Designing a minibinder against a tRNA methyltransferase from Criibacterium bergeronii

The target is a putative tRNA (cytidine(34)-2'-O)-methyltransferase from the bacterium Criibacterium bergeronii, possibly one domain of it. Enzymes of this family add a methyl group to the ribose of a nucleotide in the tRNA anticodon.

Target sequence: MSLNIVLYEPEIALNTGNIVRTCVCTGATLHMIRPFGFIMSERTIKRSGMDYIQHADIRYYDSFEEYFEKYDLEKMFFFTTKSTKFHTEVKYPEDSHIIFGPESRGLPEKVRSLNPDHNVRIPMKNQDYVRSLNLANSVCVGIYEVIRQQNLSYFI

The binder is an 85-residue minibinder, which serves as the first reference.

Starting binder sequence: MLPLDERDLAFFRQFRETLEVSRREFLEELDRIAEAAERGMSGEATVAAVEQAYEDFERFNRGLVRLFERRVAENQERRAEALRQ

Predicted starting complex, target first:
């Protein structure tokens, strides 16, 4: 069983650094799809507090298509505030990939249209000043739901 | 190869729908580039932006074709397995 976190064109190095830590703690593979809003260097990673980078399994892709061609669309789940389905309302098969968009824009509509049944949302209060969770927090919520289903499924 | 069935036709309809979204997003990006050019972006930067937008559009659409091909191939295998039983 593998756990897979996918960042579509991430923009903020600090968020990526926190996500790297989450990946190391959970054993998840981190898939990073270019372009980034920062230079992925040891200095940038160190400034982001990434003690954990040396233990991380990080895969890089020059485009979404490069990533997309390697993996099964039916195992991909797209986190977007545009979905009406909560992240807890789908079943995550073995080797699921959970996919998150850039901080400022979220996933493009064309990506969200690839398999709409697999678009999911983390519930939030409906307030004028609440637009989205921080990316690193969203990733943590998402990956631990996958873990809950796959490691604790017989409790439900 | 077996003729396409109802599942394959559903894959084709999804491909067409996603391609239309891809086309619309591309045209919207061209509109944004045109606005930037009207606001003073250089001719060189404008041409580069158009080229990048087109490369992104073309790459995504090739991925859609490959998705359709994969889904048809998987359904061919599923149907062939069913015939062996």
């Amino acid at each position: 069983m593998s756990l897979n976190i996918v960042l579509y064109e991430p923009e903020i190095a600090l968020n990526t650094g926190n996500i790297v830590r989450t990946c190391v703690c959970t054993g998840a593979t981190l898939h990073m799809i270019r372009p980034f809003g920062f230079i992925m260097s040891e200095r940038t990673i160190k400034r982001s507090g990434m003690d954990y980078i040396q233990h991380a399994d990080i895969r890089y892709y020059d485009s979404f298509e490069e990533y997309f061609e390697k993996y099964d669309l039916e195992k991909m789940f797209f986190f977007t505030t545009k979905s009406t389905k909560f992240h807890t309302e789908v079943k995550y098969p073995e080797d699921s990939h959970i996919i998150f968009g850039p901080e400022s824009r979220g996933l493009p509509e064309k990506v969200r249209s690839l398999n709409p049944d697999h678009n999911v949302r983390i519930p939030m209060k409906n307030q004028d000043y609440v637009r989205s969770l921080n990316l690193a927090n969203s990733v943590c919520v998402g990956i631990y739901e996958v873990i809950r289903q796959q490691n604790l499924s017989y409790f439900i | 190869m077996l003729p396409l069935d109802e599942r394959d036709l559903a894959f084709f309809r999804q491909f067409r729908e996603t391609l239309e979204v891809s086309r619309r997003e591309f045209l919207e990006e061209l509109d944004r580039i045109a606005e930037a050019a009207e606001r003073g972006m250089s001719g060189e930067a404008t041409v580069a932006a158009v080229e990048q937008a087109y490369e992104d559009f073309e790459r995504f659409n090739r991925g859609l074709v490959r998705l359709f091909e994969r889904r048809v191939a998987e359904n061919q295998e599923r149907r062939a397995e069913a015939l062996r039983q």

The site on the target has two neighbouring parts. One runs from Ser63 to Glu74 and mixes acidic residues (Glu65, Glu69, Glu74) with greasy ones (Phe64, Phe68, Leu73). The other runs from Pro108 to Pro116 and includes Glu109, Lys110, Ser113 and Leu114. The binder lays two helices here. Its helix 1 faces the second part through Gln14, Thr18, Val21, Arg24 and Glu25. Its helix 2 mainly faces the first part through Arg59, Phe60, Arg66, Leu67, Arg70 and Arg71, with Phe60 also reaching target Lys110 and Leu114.

All structures and binding outcomes here are computed, and none has been tested at the bench. Each mutant is compared with the reference, the best design so far.

Consider p.Thr18Gln + p.Gly63Gln, one swap on each binder helix. Does the pair raise, lower, or preserve predicted binding to the target?

Result: Lowers it, by prediction, so the reference stays. In the reference, the Thr18 side chain hydrogen-bonds to the backbone of target Ser113 and rests against that residue, while Gly63 lies just within reach of target Phe68. Neither new glutamine is placed reliably in the model. The longer side chains may fit poorly, but the two swaps cannot be told apart.

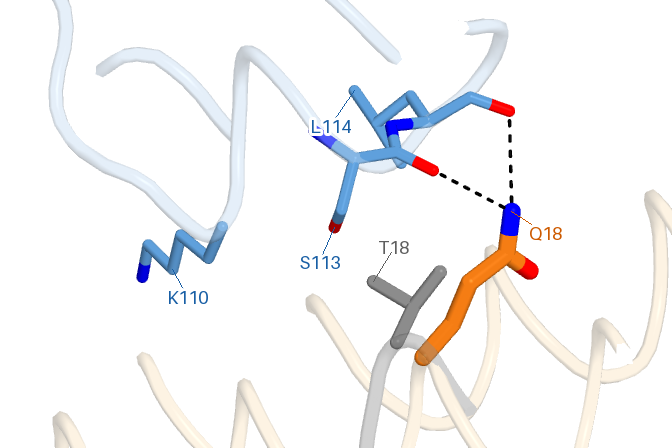
Close-up of p.Thr18Gln, with the old side chain in gray, the new one in orange, and target Lys110, Ser113 and Leu114 in blue. In every panel, a dashed line is a polar contact in that particular model; the discussion ignores those that don't recur across predictions.

For the p.Met41Leu + p.Val47Leu mutant, with one swap in the loop between the helices and one in helix 2, indicate the direction of any change in predicted binding to the target.

Result: Upward: predicted binding improves, and both swaps enter the reference. Neither position holds a steady target contact before or after. Elsewhere, Gln14 now touches target Pro116, and Phe60 trades target Phe64 for Phe68, while Leu67 loses its contact with Phe68. These shifts do not clearly explain the gain.

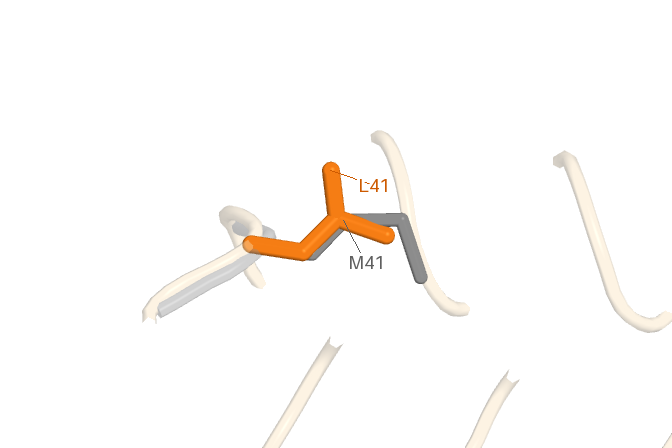
Close-up of p.Met41Leu, where no target residue is close enough to be drawn.

Is the p.Glu74Gln mutant, a swap in binder helix 2, worth synthesizing if my goal is tighter predicted binding?

Result: Yes, likely worth it: the model predicts better binding, and the swap joins the reference. Binder Glu74 has no steady target contact, and Gln74 only grazes target Asp72. Removing a negative charge near an acidic stretch of the target may ease repulsion. Phe60 also regains its contact with target Phe64.

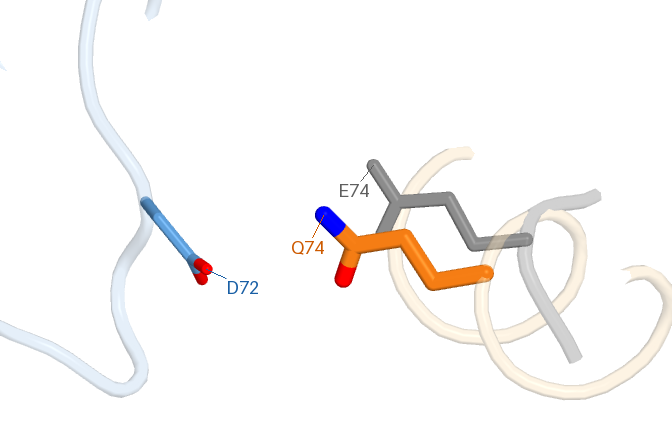
Close-up of p.Glu74Gln, with target Asp72 drawn.

Does p.Glu25Gln + p.Phe60Leu + p.Arg66Pro, one swap in helix 1 and two in helix 2, hurt the binder's predicted binding?

Result: Yes, it hurts predicted binding, and by a large margin; the reference is kept. Before the swaps, Glu25 hydrogen-bonds to the backbone of target Glu109 and Lys110, Phe60 lies against Phe64, Glu65 and Lys110, and Arg66 forms a salt bridge with Glu69. None of the three replacements has a trustworthy position. Proline commonly disrupts helices, which may contribute, but the trio cannot be untangled here.

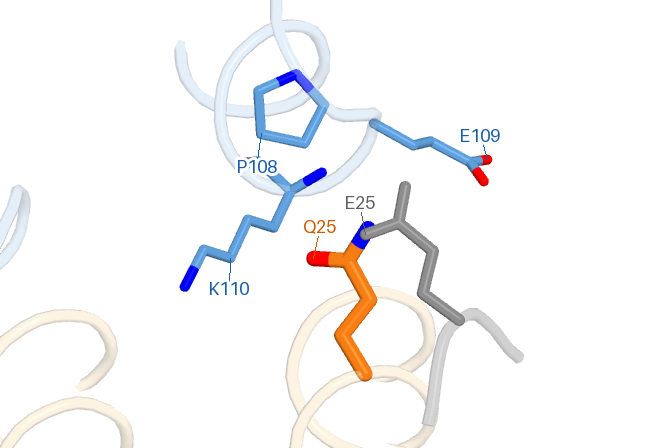
Close-up of p.Glu25Gln, with target Pro108, Glu109 and Lys110 drawn.

What would you expect if p.Val21Ile, a swap in the middle of helix 1, were applied to the binder and then tested against the target?

Result: Expect stronger binding, probably; the swap is carried forward. Both Val21 and Ile21 sit against target Glu109 and Lys110. The larger greasy side chain probably covers more of that surface. The rest of the interface shifts a little: Arg71 gains a hydrogen bond to the backbone of Leu114, while Thr18 loses its packing on Ser113 and Phe60 its packing on Phe64.

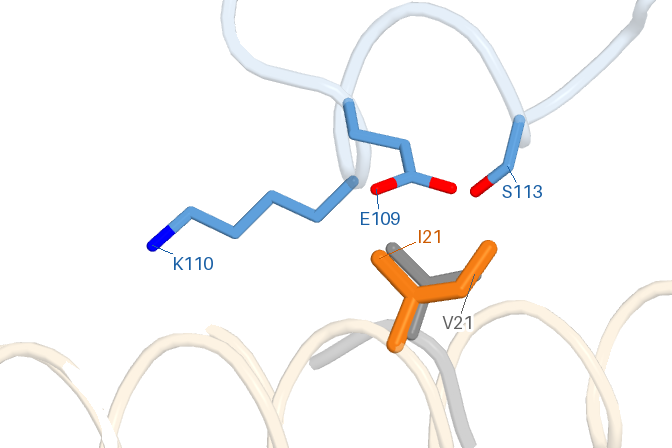
Close-up of p.Val21Ile, with target Glu109, Lys110 and Ser113 drawn.

Consider p.Phe60Leu, now alone, in helix 2. Does it raise, lower, or preserve predicted binding to the target?

Result: Lowers it, with a large predicted loss, and the reference is unchanged. Phe60 lies against target Glu65 and Lys110, whereas the model finds no dependable place for Leu60. Leucine is still greasy but smaller and not aromatic, so it probably cannot replace the broad ring at this spot between the two parts of the site.

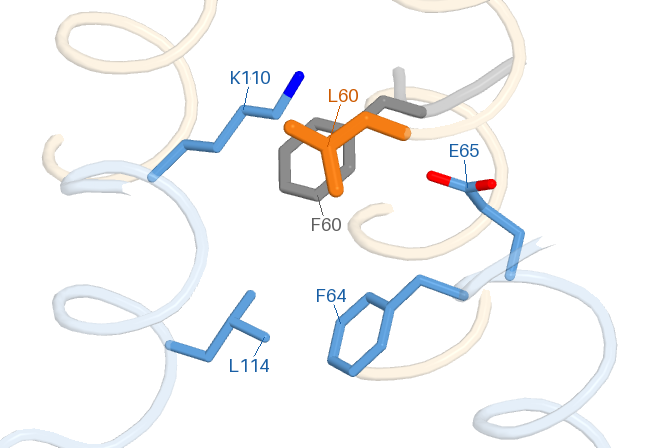
Close-up of p.Phe60Leu laid onto the reference's pose, with target Phe64, Glu65, Lys110 and Leu114 drawn.

For the p.Leu67Asn mutant, also in helix 2, indicate the direction of any change in predicted binding to the target.

Result: Downward: predicted binding deteriorates sharply, and the reference stays. Asn67 still touches target Phe68 and Leu73, just as Leu67 does, but a polar side chain is a poor partner for two greasy ones. That mismatch is the likely reason. Arg59 gains a salt bridge with target Glu69, yet helix 1 loses hydrogen bonds from Gln14 to the Ser113 backbone and from Glu25 to the Glu109 backbone.

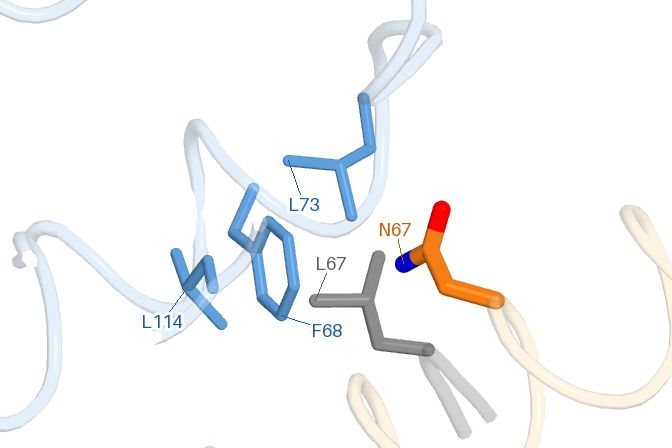
Close-up of p.Leu67Asn, with target Phe68, Leu73 and Leu114 drawn.

Is the p.Ile21His + p.Arg70Ile mutant, with one swap per helix, worth synthesizing if my goal is tighter predicted binding?

Result: No, it probably binds much worse, and neither swap is kept. Ile21 rests on target Glu109 and Lys110, while Arg70 hydrogen-bonds to the backbone of Phe68, Glu69 and Tyr71. Neither replacement is positioned with confidence. Histidine is more polar than isoleucine, and Ile70 cannot make the arginine's hydrogen bonds; how much each matters is unresolved.

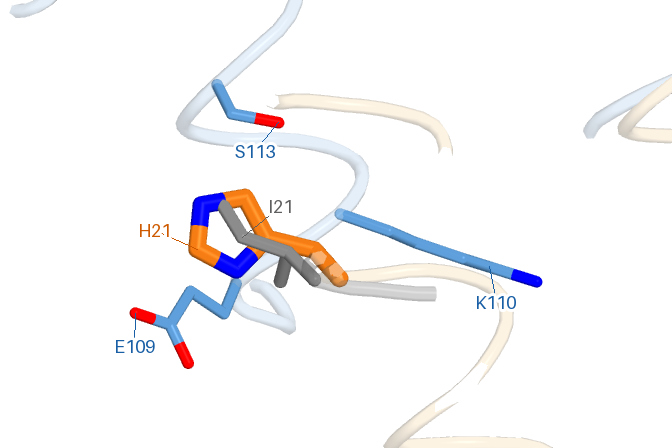
Close-up of p.Ile21His, with target Glu109, Lys110 and Ser113 drawn.

Does p.Ile21Glu + p.Arg59Asn, again one swap per helix, hurt the binder's predicted binding?

Result: Yes, it is predicted to hurt binding badly, so the reference holds. Ile21 loses its greasy contact with target Glu109 and Lys110, and Arg59 its salt bridge with Glu65 and its packing on Ser63. The new side chains have no reliable placement. Glu21 would bring negative charge close to target Glu109, a plausible problem, though the pair does not show which swap costs more.

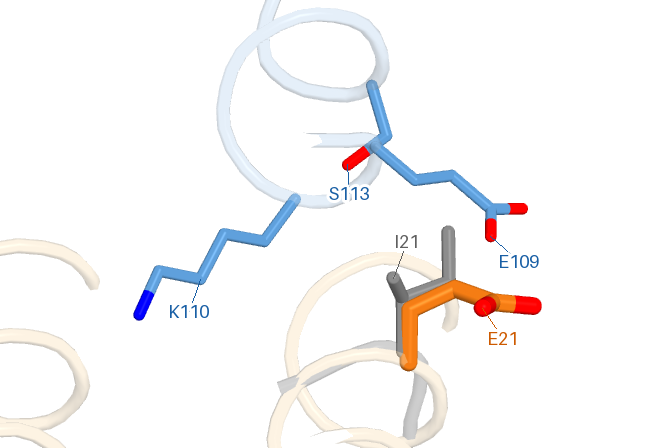
Close-up of p.Ile21Glu laid onto the reference's pose, with target Glu109, Lys110 and Ser113 drawn.

What would you expect if p.Arg59Tyr + p.Arg66Ile, both in helix 2, were applied to the binder and then tested against the target?

Result: Expect far weaker binding, likely; the reference is retained. Arg59 pairs with target Glu65, and Arg66 with target Glu69. Both replacements are uncharged, and neither settles into a credible position. Losing two positive charges opposite an acidic surface probably matters, but the shares of the two swaps remain open.

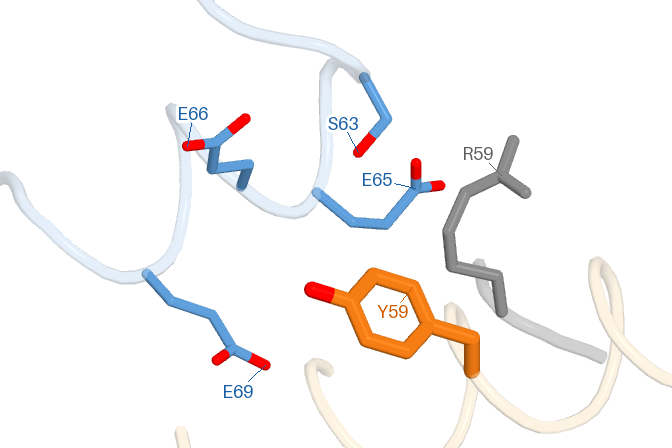
Close-up of p.Arg59Tyr, with target Ser63, Glu65, Glu66 and Glu69 drawn.

Consider p.Gln14Arg + p.Glu17Ile + p.Phe57Tyr, two swaps in helix 1 and one in helix 2. Does the trio raise, lower, or preserve predicted binding to the target?

Result: Raises it, according to the model, and all three swaps join the reference. Arg14 keeps the hydrogen bond to the Ser113 backbone and the contact with Pro116, and adds packing on target Leu114. Its longer side chain may help, but positions 17 and 57 touch nothing steadily before or after, and the gain cannot be assigned to any one swap.

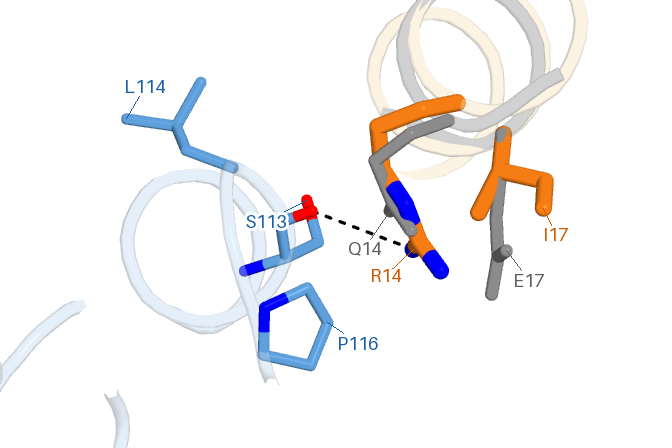
Close-up of p.Gln14Arg and p.Glu17Ile, with target Ser113, Leu114 and Pro116 drawn.

For the p.Ile21Val + p.Ser22Asn + p.Asp56Glu mutant, with two swaps in helix 1 and one in helix 2, indicate the direction of any change in predicted binding to the target.

Result: Downward: predicted binding deteriorates by a wide margin, and the reference remains. Val21 still touches target Glu109 and Lys110, and Asn22 even gains packing on Lys110. However, Arg14 loses its hydrogen bond to the Ser113 backbone. The smaller Val21 may cover less surface, but these contacts do not fully explain so large a drop.

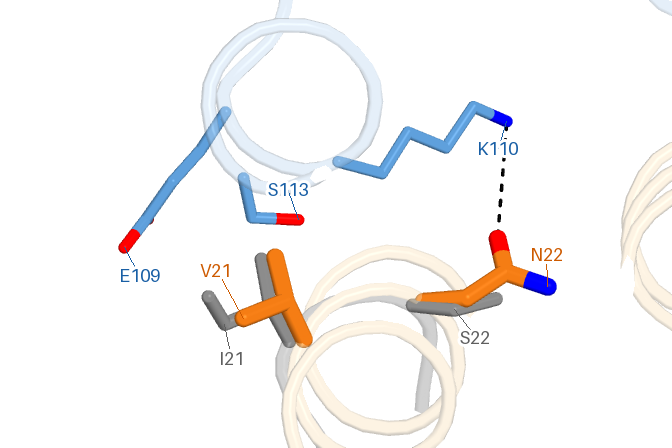
Close-up of p.Ile21Val and p.Ser22Asn, with target Glu109, Lys110 and Ser113 drawn.

Is the p.Arg66Asn mutant, a single swap in helix 2, worth synthesizing if my goal is tighter predicted binding?

Result: Probably not; predicted binding looks about unchanged, and the reference keeps its arginine. Arg66 makes a salt bridge with target Glu69. Asn66 gives up that charge pairing but hydrogen-bonds to the same residue and still rests against it, which probably compensates.

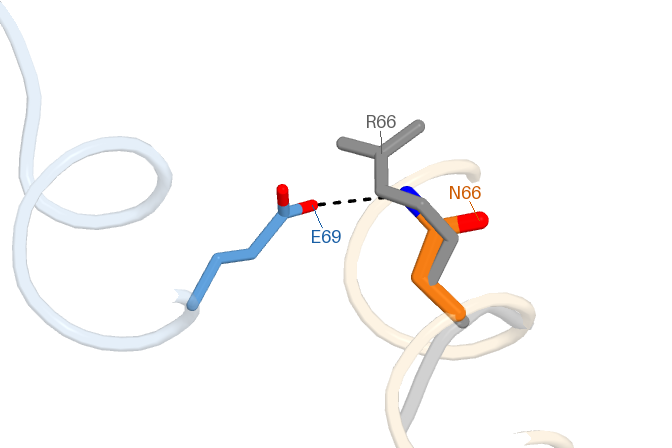
Close-up of p.Arg66Asn, with target Glu69 drawn.

Does p.Arg24Phe, a single swap in helix 1, hurt the binder's predicted binding?

Result: Yes, it is expected to hurt binding, and the reference stands. Arg24 forms a salt bridge with target Glu109, while Phe24 finds no steady partner. An uncharged ring cannot replace the positive charge, which likely accounts for the loss.

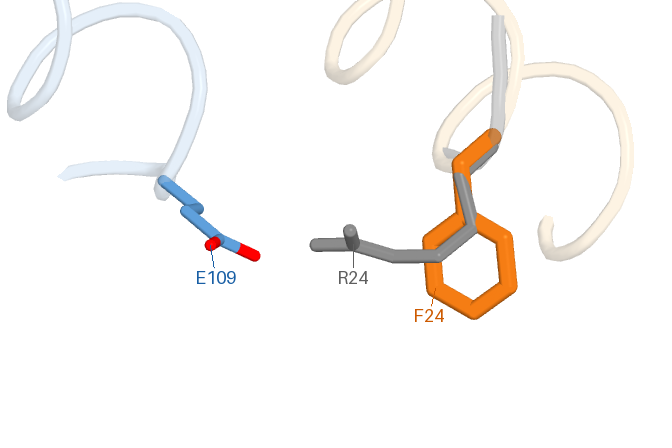
Close-up of p.Arg24Phe, with target Glu109 drawn.

What would you expect if p.Arg59Tyr, this time alone in helix 2, were applied to the binder and then tested against the target?

Result: Expect weaker binding, likely; the reference is not replaced. Tyr59 still lies against target Glu65 but loses the salt bridge with it and the contact with Ser63. Phe60 also lets go of Phe64. The missing positive charge is the probable cause.

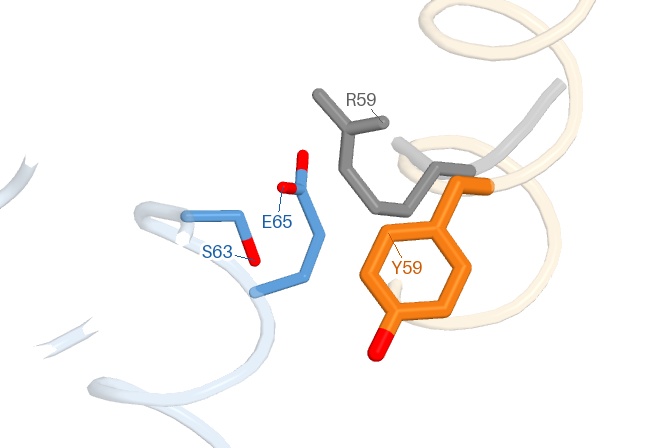
Close-up of p.Arg59Tyr alone, with target Ser63 and Glu65 drawn.

Consider p.Ile21Thr + p.Arg70Ile, one swap per helix. Does the pair raise, lower, or preserve predicted binding to the target?

Result: Lowers it, with a large predicted loss, and the reference stays. Thr21 touches the same target residues as Ile21, Glu109 and Lys110, but is smaller and more polar. Arg70 only grazes the target in this reference, and Ile70 keeps just a faint touch on Glu69. The poorer greasy cover at position 21 may contribute, though the pair is not separated.

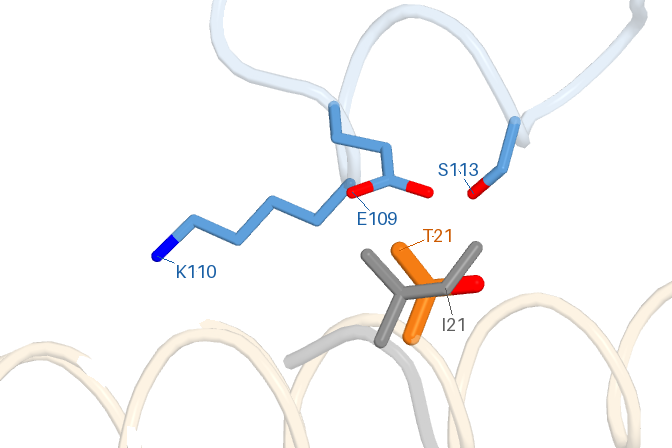
Close-up of p.Ile21Thr, with target Glu109, Lys110 and Ser113 drawn.

The overall best design is therefore the reference formed by the p.Gln14Arg + p.Glu17Ile + p.Phe57Tyr mutant. It also carries p.Val21Ile, p.Met41Leu, p.Val47Leu and p.Glu74Gln, and is predicted to bind far better than the starting design.

Final binder sequence: MLPLDERDLAFFRRFRITLEISRREFLEELDRIAEAAERGLSGEATLAAVEQAYEDYERFNRGLVRLFERRVAQNQERRAEALRQ

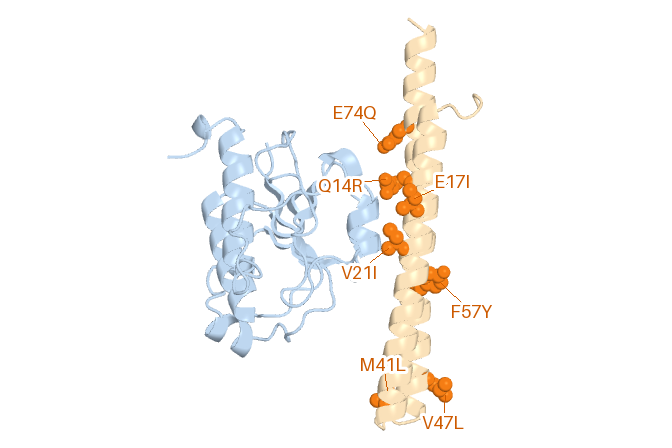
The whole final complex, with the target in pale blue, the binder in pale orange, and the side chains that differ from the start as orange spheres.

What does this target want from a binder? The predictions favor greasy side chains at three positions: a phenylalanine at 60, where leucine alone costs a great deal; a leucine at 67, facing target Phe68 and Leu73, where asparagine is just as costly; and an isoleucine at 21, against Glu109 and Lys110. Isoleucine beats valine there in a clean comparison, while histidine, glutamate and threonine appear only in losing combinations.

Around these, the predictions favor positive charge facing the target's acidic residues: Arg24 toward Glu109 and Arg59 toward Glu65. Position 66 is more forgiving, since asparagine serves about as well as arginine opposite Glu69. Arg14 looks favorable near Ser113, Leu114 and Pro116, but it arrived with two other swaps. Thr18, Glu25 and Arg70 are best left alone for now, because their replacements were never tried singly.

The predictions advise against shrinking Phe60, putting a polar group at position 67, or trading Arg24 or Arg59 for an uncharged aromatic. Positions away from the interface can matter too: the paired leucines at 41 and 47 improve the prediction without touching the target.